Scientist: The binder covers a mostly helical surface of the target, a carrier domain-containing protein, where hydrophobic side chains lie among charged ones. The starting design is an 88-residue minibinder.

Target: MRVSTEELAVLWKEMLGDEADLNTGFIANGGDSLKAVLLADRIFKLTGQELDYLEILEAPDAATLFRTVLAGGRD

Starting design: SMSLREFIVEAIKYGSPERIRRVLKGVFLFFVDVARHMSKDKAEEIYKKLEELLDEYEDKIKNNEDPEVKKEFGEKIAEVVEEIAAAR

A model of the two together, with the target as the first chain:
């Protein structure tokens, strides 16, 4: 179950829109608690990782969130 | 690309009971945030629909793994979410 930055960026933009900025946070890009829960579910389906939706809301940018996901993903 | 409705239905159709509960919590939190801008009557109307969803989850969904039953539940959740969004 290898996941890439590119796959995570696709999910981020699918949830927030094609114009979503990877350099700002989830809320700044129009995210909300429901969208955060739904993104956490998709990440769980891709990686098996349990993320709390608050980790998504609180990440300062997509790169920080992606680092968390990538650090946790192991076969 | 997937719409919000599609994200919701997929999450519910294939979700464990715990993940479905998390989605319902997310819907409630979204409602609370938007309700600040609703009339009292509209907020009460939507809150009753959210109570009905929670009752259905507890009574039918958390013990039922049939994807089609869960898909129908997901569609109900999506309809309430769309009502909340429209009231924003």
């Amino acid at each position: 179950m290898r996941v890439s930055t590119e796959e995570l960026a696709v999910l981020w933009k699918e949830m927030l829109g094609d114009e979503a900025d990877l350099n700002t946070g989830f809320i700044a890009n129009g995210g909300d608690s429901l969208k955060a829960v739904l993104l956490a579910d998709r990440i769980f389906k891709l990686t098996g990782q349990e993320l709390d939706y608050l980790e998504i809301l609180e990440a300062p940018d997509a790169a920080t969130l992606f680092r968390t996901v990538l650090a946790g993903g192991r076969d | 690309s997937m719409s919000l409705r599609e994200f919701i239905v997929e999450a519910i159709k294939y979700g464990s009971p715990e993940r479905i509960r998390r989605v319902l919590k997310g819907v409630f939190l979204f409602f609370v945030d938007v309700a600040r801008h609703m009339s009292k009557d509209k907020a009460e109307e939507i809150y009753k629909k959210l109570e009905e969803l929670l009752d259905e989850y507890e009574d039918k969904i958390k013990n039922n793994e049939d994807p089609e039953v869960k898909k129908e539940f997901g569609e109900k959740i999506a309809e309430v979410v769309e009502e909340i969004a429209a009231a924003r």

Colleague: Binder helices 1 and 2 provide most contacts, covering the target's Met15, Leu34 and Leu38 and reaching its acidic Asp41 and Glu50. Every structure and binding outcome here is computed rather than measured.

Scientist: What happens with binder glutamate 10 to aspartate and arginine 22 to alanine?

Colleague: Predicted binding is stronger, so this becomes the working design. On helix 1, Glu10 only grazed the target's Arg42 and Lys45. The shorter Asp10 forms salt bridges with both and a backbone hydrogen bond to Lys45, despite the target's like-charged Asp41 nearby. On helix 2, Ala22 gives up the salt bridge to target Glu50. The new charge pairs plausibly outweigh that loss, though neither edit appears alone.

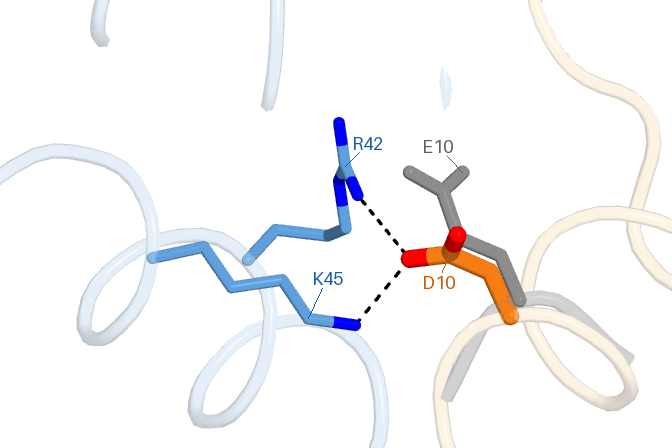
Glutamate 10 to aspartate beside target Arg42 and Lys45, with the old side chain gray, the new one orange and target residues blue. The close-ups each come from a single predicted structure, whose polar contacts are dashed; the discussion ignores those that don't recur across predictions.

Scientist: And alanine 11 to valine with phenylalanine 30 to leucine?

Colleague: This candidate is expected to be a weaker binder. Val11, on helix 1, now rests against target Leu38 and Asp41, but Leu30, on helix 2, keeps only target Asp32, losing the phenylalanine's contact with Leu34. Binder Asp10 also loses its bridge to Arg42. Either loss could matter.

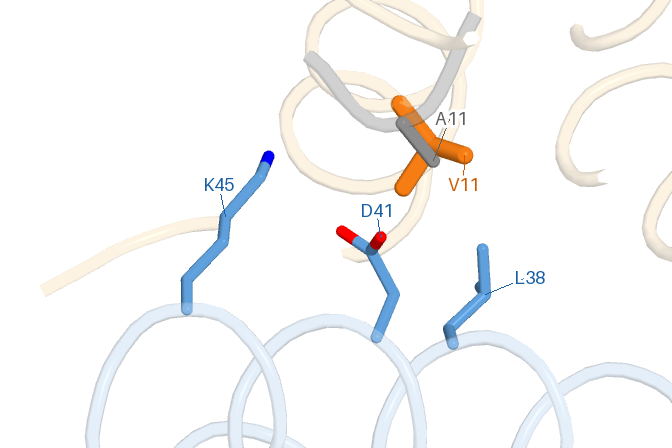
Alanine 11 to valine, with target Leu38, Asp41 and Lys45.

Scientist: What about leucine 4 to tyrosine and lysine 25 to alanine?

Colleague: It is predicted to bind much more weakly. Leu4 on helix 1 made little contact, whereas tyrosine hydrogen-bonds to target Asp32 and lies against Leu34 and Lys35. However, Ala25 on helix 2 loses a light touch on target Tyr53, and binder Arg19 loses its bridge to Glu50. Perhaps the bulky ring shifts the binder.

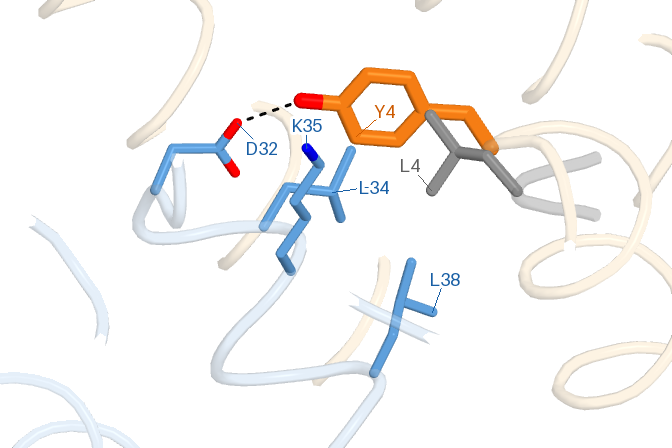
Leucine 4 to tyrosine, with target Asp32, Leu34, Lys35 and Leu38.

Scientist: How do phenylalanine 7 to alanine and aspartate 10 to isoleucine fare?

Colleague: They are predicted to impair binding severely, leaving no reliable placement for the binder. Phe7, on helix 1, covered target Glu14, Met15, Leu38 and Arg42, while Asp10 paired with Arg42 and Lys45. Removing both ring and charge probably strips this helix of its grip.

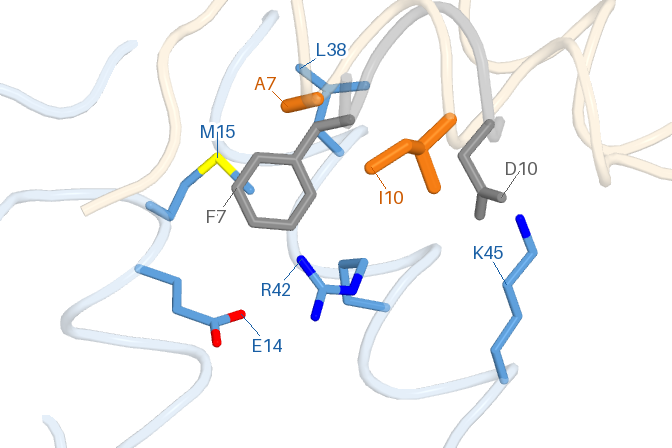
Phenylalanine 7 to alanine and aspartate 10 to isoleucine, with target Glu14, Met15, Leu38, Arg42 and Lys45.

Scientist: Suppose we change methionine 2 to tyrosine and alanine 11 to lysine?

Colleague: Predicted binding is far weaker, and the arrangement is uncertain. Met2, in the opening loop, only brushed target Glu14 and Arg42. Ala11 sat near target Leu38, Asp41 and Lys45, where a long positive side chain might be crowded or repelled by Lys45.

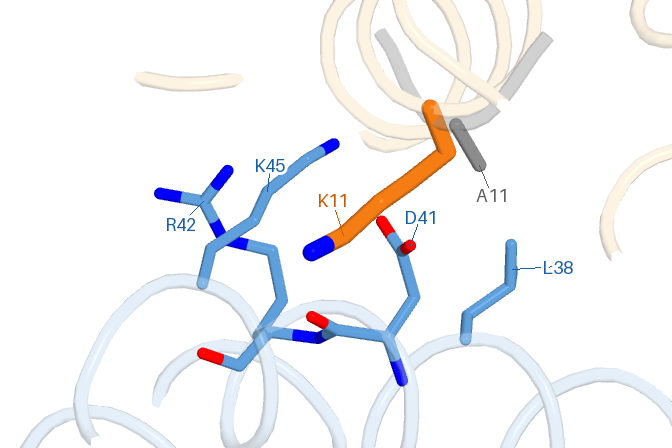
Alanine 11 to lysine, laid onto the earlier design's pose, with target Leu38, Asp41, Arg42 and Lys45.

Scientist: What of valine 23 to isoleucine with glycine 26 to aspartate?

Colleague: Expect a much weaker binder, with no dependable docking. Both helix 2 residues lay lightly against target Leu34 and Val37. Aspartate may force bulk and charge into that hydrophobic spot, although the larger isoleucine could contribute.

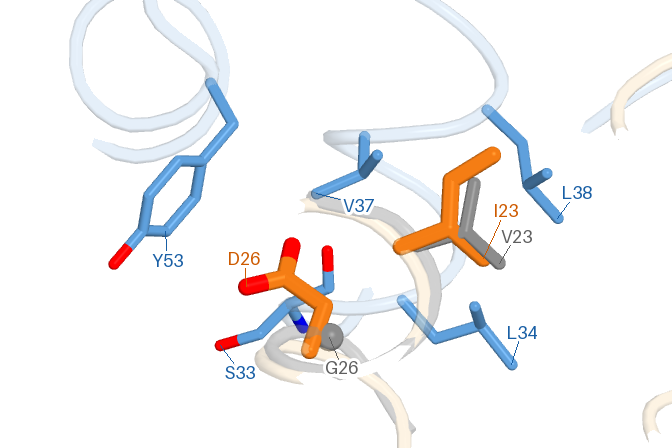
Glycine 26 to aspartate and valine 23 to isoleucine, laid onto the earlier design's pose, with target Ser33, Leu34, Val37, Leu38 and Tyr53.

Scientist: And alanine 11 to arginine with valine 23 to phenylalanine?

Colleague: The pair is predicted to impair binding greatly, and the complex is unresolved. Both original side chains were small and skimmed target Leu38, so their light contacts may have left little spare room.

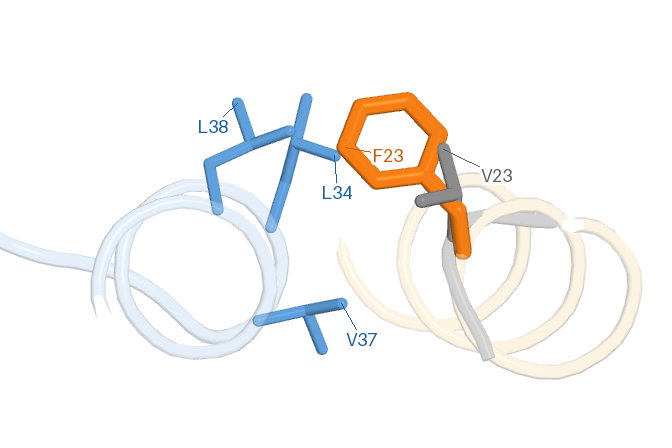
Valine 23 to phenylalanine, laid onto the earlier design's pose, with target Leu34, Val37 and Leu38.

Scientist: How about phenylalanine 7 to histidine and glycine 26 to valine?

Colleague: This candidate is predicted to bind far more weakly, without a trustworthy placement. Histidine offers target Met15 and Leu38 a more polar ring, while valine adds bulk near target Ser33, Leu34 and Val37. Since valine is uncharged, size may be the shared problem at binder position 26, but the partner edits leave that open.

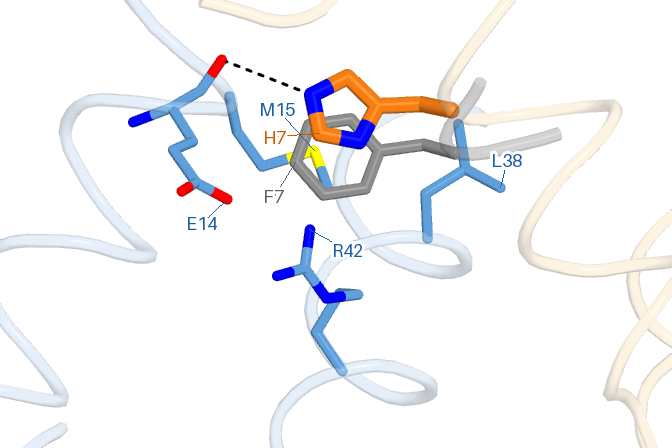
Phenylalanine 7 to histidine, with target Glu14, Met15, Leu38 and Arg42.

Scientist: What comes of valine 27 to leucine and phenylalanine 30 to tryptophan?

Colleague: They are predicted to improve binding, and both enter the working design. On helix 2, Trp30 keeps the phenylalanine's contacts with target Asp32 and Leu34, while Leu27 touches Leu34 less than valine did. Binder Val23 settles against Val37, and binder Leu29 loses Ser33. The broader ring may cover this patch better, but its contribution isn't isolated.

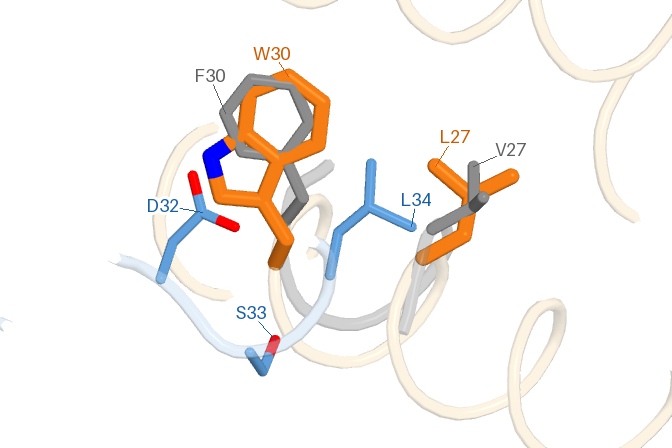
Phenylalanine 30 to tryptophan and valine 27 to leucine, with target Asp32, Ser33 and Leu34.

Scientist: And arginine 19 to glutamine with tyrosine 47 to leucine?

Colleague: Predicted binding is much weaker. Arg19, on helix 2, bridged target Asp41 and Glu50, whereas neutral glutamine merely grazes Asp41. Binder Leu4 also loses the contact it has in the working design with target Lys35. Position 47, on helix 3, makes no lasting target contact either way, so the lost charge is the likelier cause.

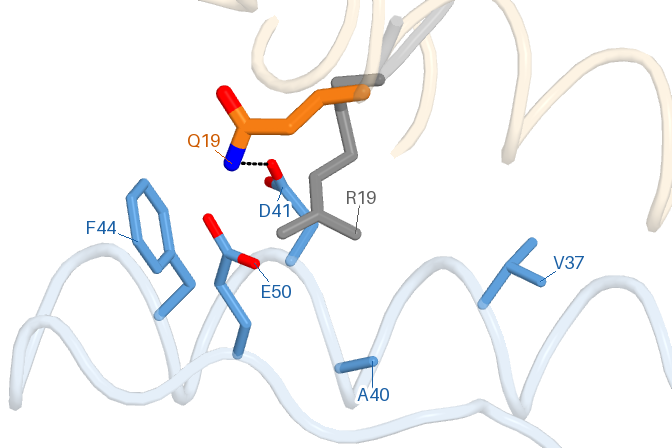
Arginine 19 to glutamine, with target Val37, Ala40, Asp41, Phe44 and Glu50.

Scientist: What about phenylalanine 7 to methionine and phenylalanine 28 to lysine?

Colleague: Predicted binding is about the same, so the working design stays. The binder's Met7 still covers target Glu14 and Met15, though Arg42 loses its contacts with binder positions 7 and 10. Position 28, on helix 2, stays clear of the target. A flexible hydrophobic chain can apparently replace the ring at 7.

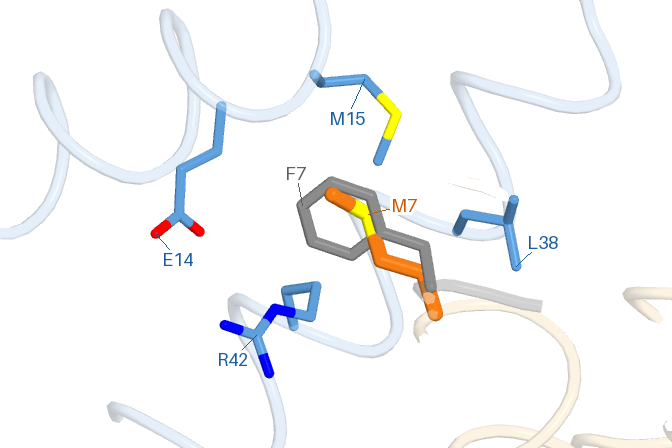
Phenylalanine 7 to methionine, with target Glu14, Met15, Leu38 and Arg42.

Scientist: And alanine 11 to arginine with valine 23 to alanine?

Colleague: It is expected to be a far weaker binder, with no convincing bound arrangement. Alanine likely forfeits the valine's contact with target Val37. Arginine at binder position 11 has now fared poorly with both larger and smaller residues at 23, which suggests, without proving, that it is unwelcome near target Leu38 and Lys45.

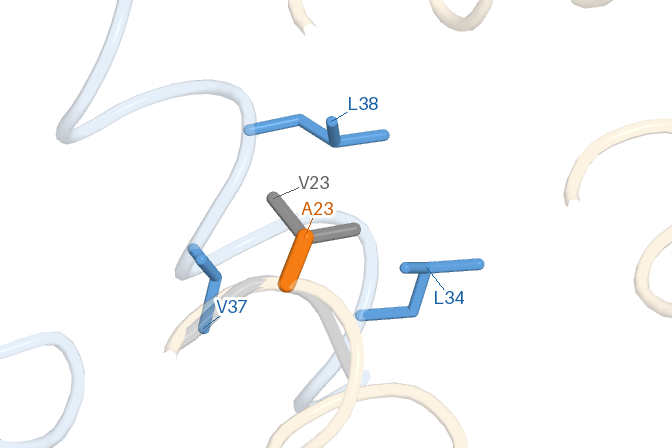
Valine 23 to alanine, laid onto the earlier design's pose, with target Leu34, Val37 and Leu38.

Scientist: What if phenylalanine 7 to methionine accompanies arginine 19 to glutamine?

Colleague: That combination is predicted to bind more weakly. Binder Met7 again holds target Glu14 and Met15, while Gln19 loses the bridges to Asp41 and Glu50. Because methionine seemed tolerated before, the missing arginine is the main suspect.

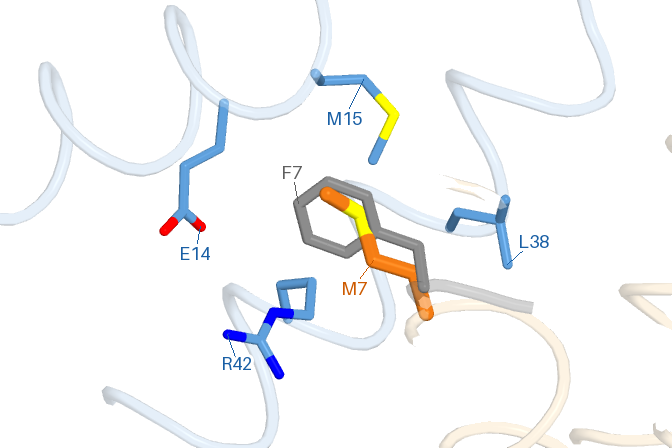
Phenylalanine 7 to methionine, with target Glu14, Met15, Leu38 and Arg42.

Scientist: And leucine 4 to glutamate with phenylalanine 7 to methionine?

Colleague: Predicted binding is essentially unchanged, and neither edit is kept. Binder Glu4 trades leucine's packing against target Lys35 for a salt bridge, while target Arg42 again loses its contacts with positions 7 and 10. Lysine's hydrocarbon stem and charged tip may accommodate either partner.

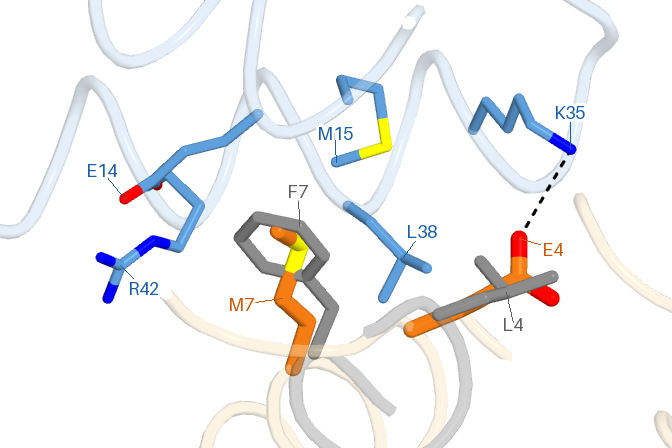
Phenylalanine 7 to methionine and leucine 4 to glutamate, with target Glu14, Met15, Lys35, Leu38 and Arg42.

Scientist: How do isoleucine 8 to valine and leucine 29 to alanine compare?

Colleague: They are predicted to impair binding. Val8, on helix 1, still meets target Leu38, but Ala29, on helix 2, hardly reaches target Tyr53, which leucine lay against. Binder Lys25 picks up contact with that ring, apparently without making up for the smaller side chains.

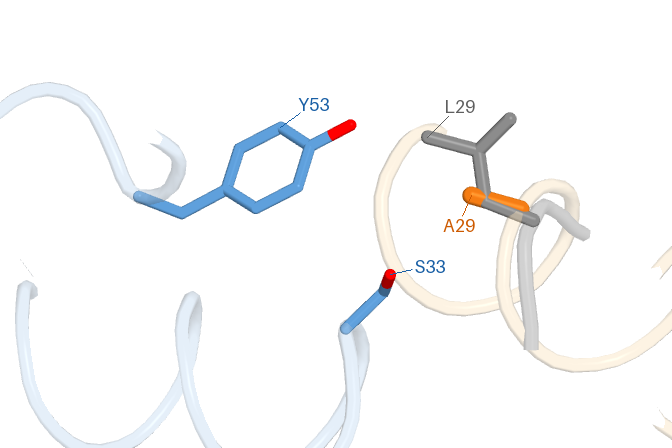
Leucine 29 to alanine, with target Ser33 and Tyr53.

Scientist: What about lysine 25 to phenylalanine and valine 81 to leucine?

Colleague: Predicted binding is far weaker. Binder position 25 still only brushes target Tyr53, and position 81, on helix 4, still meets Leu34. Binder Val23 loses Val37, but these contacts don't explain so large a drop.

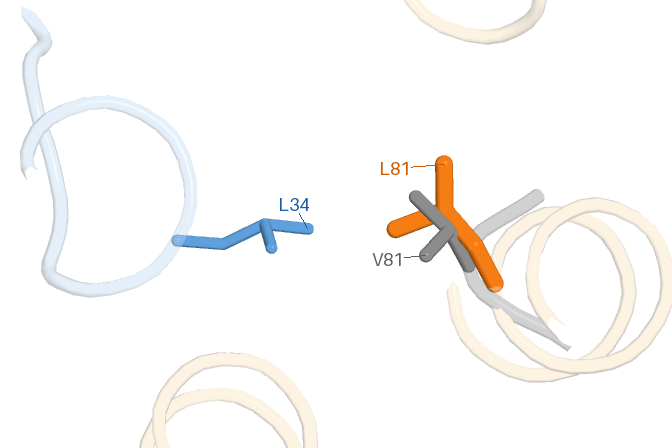
Valine 81 to leucine, with target Leu34.

Scientist: Which design comes out best overall?

Colleague: The one combining glutamate 10 to aspartate, arginine 22 to alanine, valine 27 to leucine and phenylalanine 30 to tryptophan. It is predicted to bind far more tightly than the start, with a confidently modelled interface.

Final design: SMSLREFIVDAIKYGSPERIRAVLKGLFLWFVDVARHMSKDKAEEIYKKLEELLDEYEDKIKNNEDPEVKKEFGEKIAEVVEEIAAAR

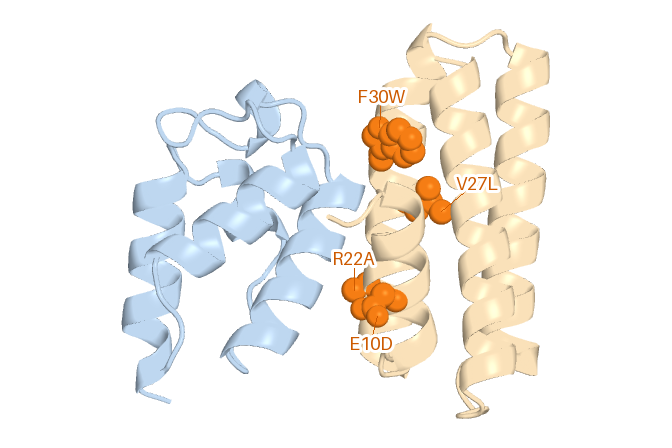
The final complex, with the target pale blue, the binder pale orange and side chains that differ from the start as orange spheres.

Scientist: So what does this target want from a binder?

Colleague: The predictions favor hydrophobic packing flanked by matched charges. That means a large aromatic at binder position 30 over target Asp32 and Leu34, and phenylalanine or methionine at 7 against Glu14 and Met15. Binder Ile8, Val23, Leu29 and Val81 supply aliphatic contacts with target Leu38, Val37, Tyr53 and Leu34, respectively. Binder Asp10 suits Arg42 and Lys45, Arg19 suits Asp41 and Glu50, and leucine or glutamate at 4 suits Lys35.

With the caution that edits came in pairs, the predictions argue against neutralizing binder positions 10 or 19, shrinking 29 or 30, putting alanine or histidine at 7, placing long positive side chains at 11, or replacing Val23 or Gly26.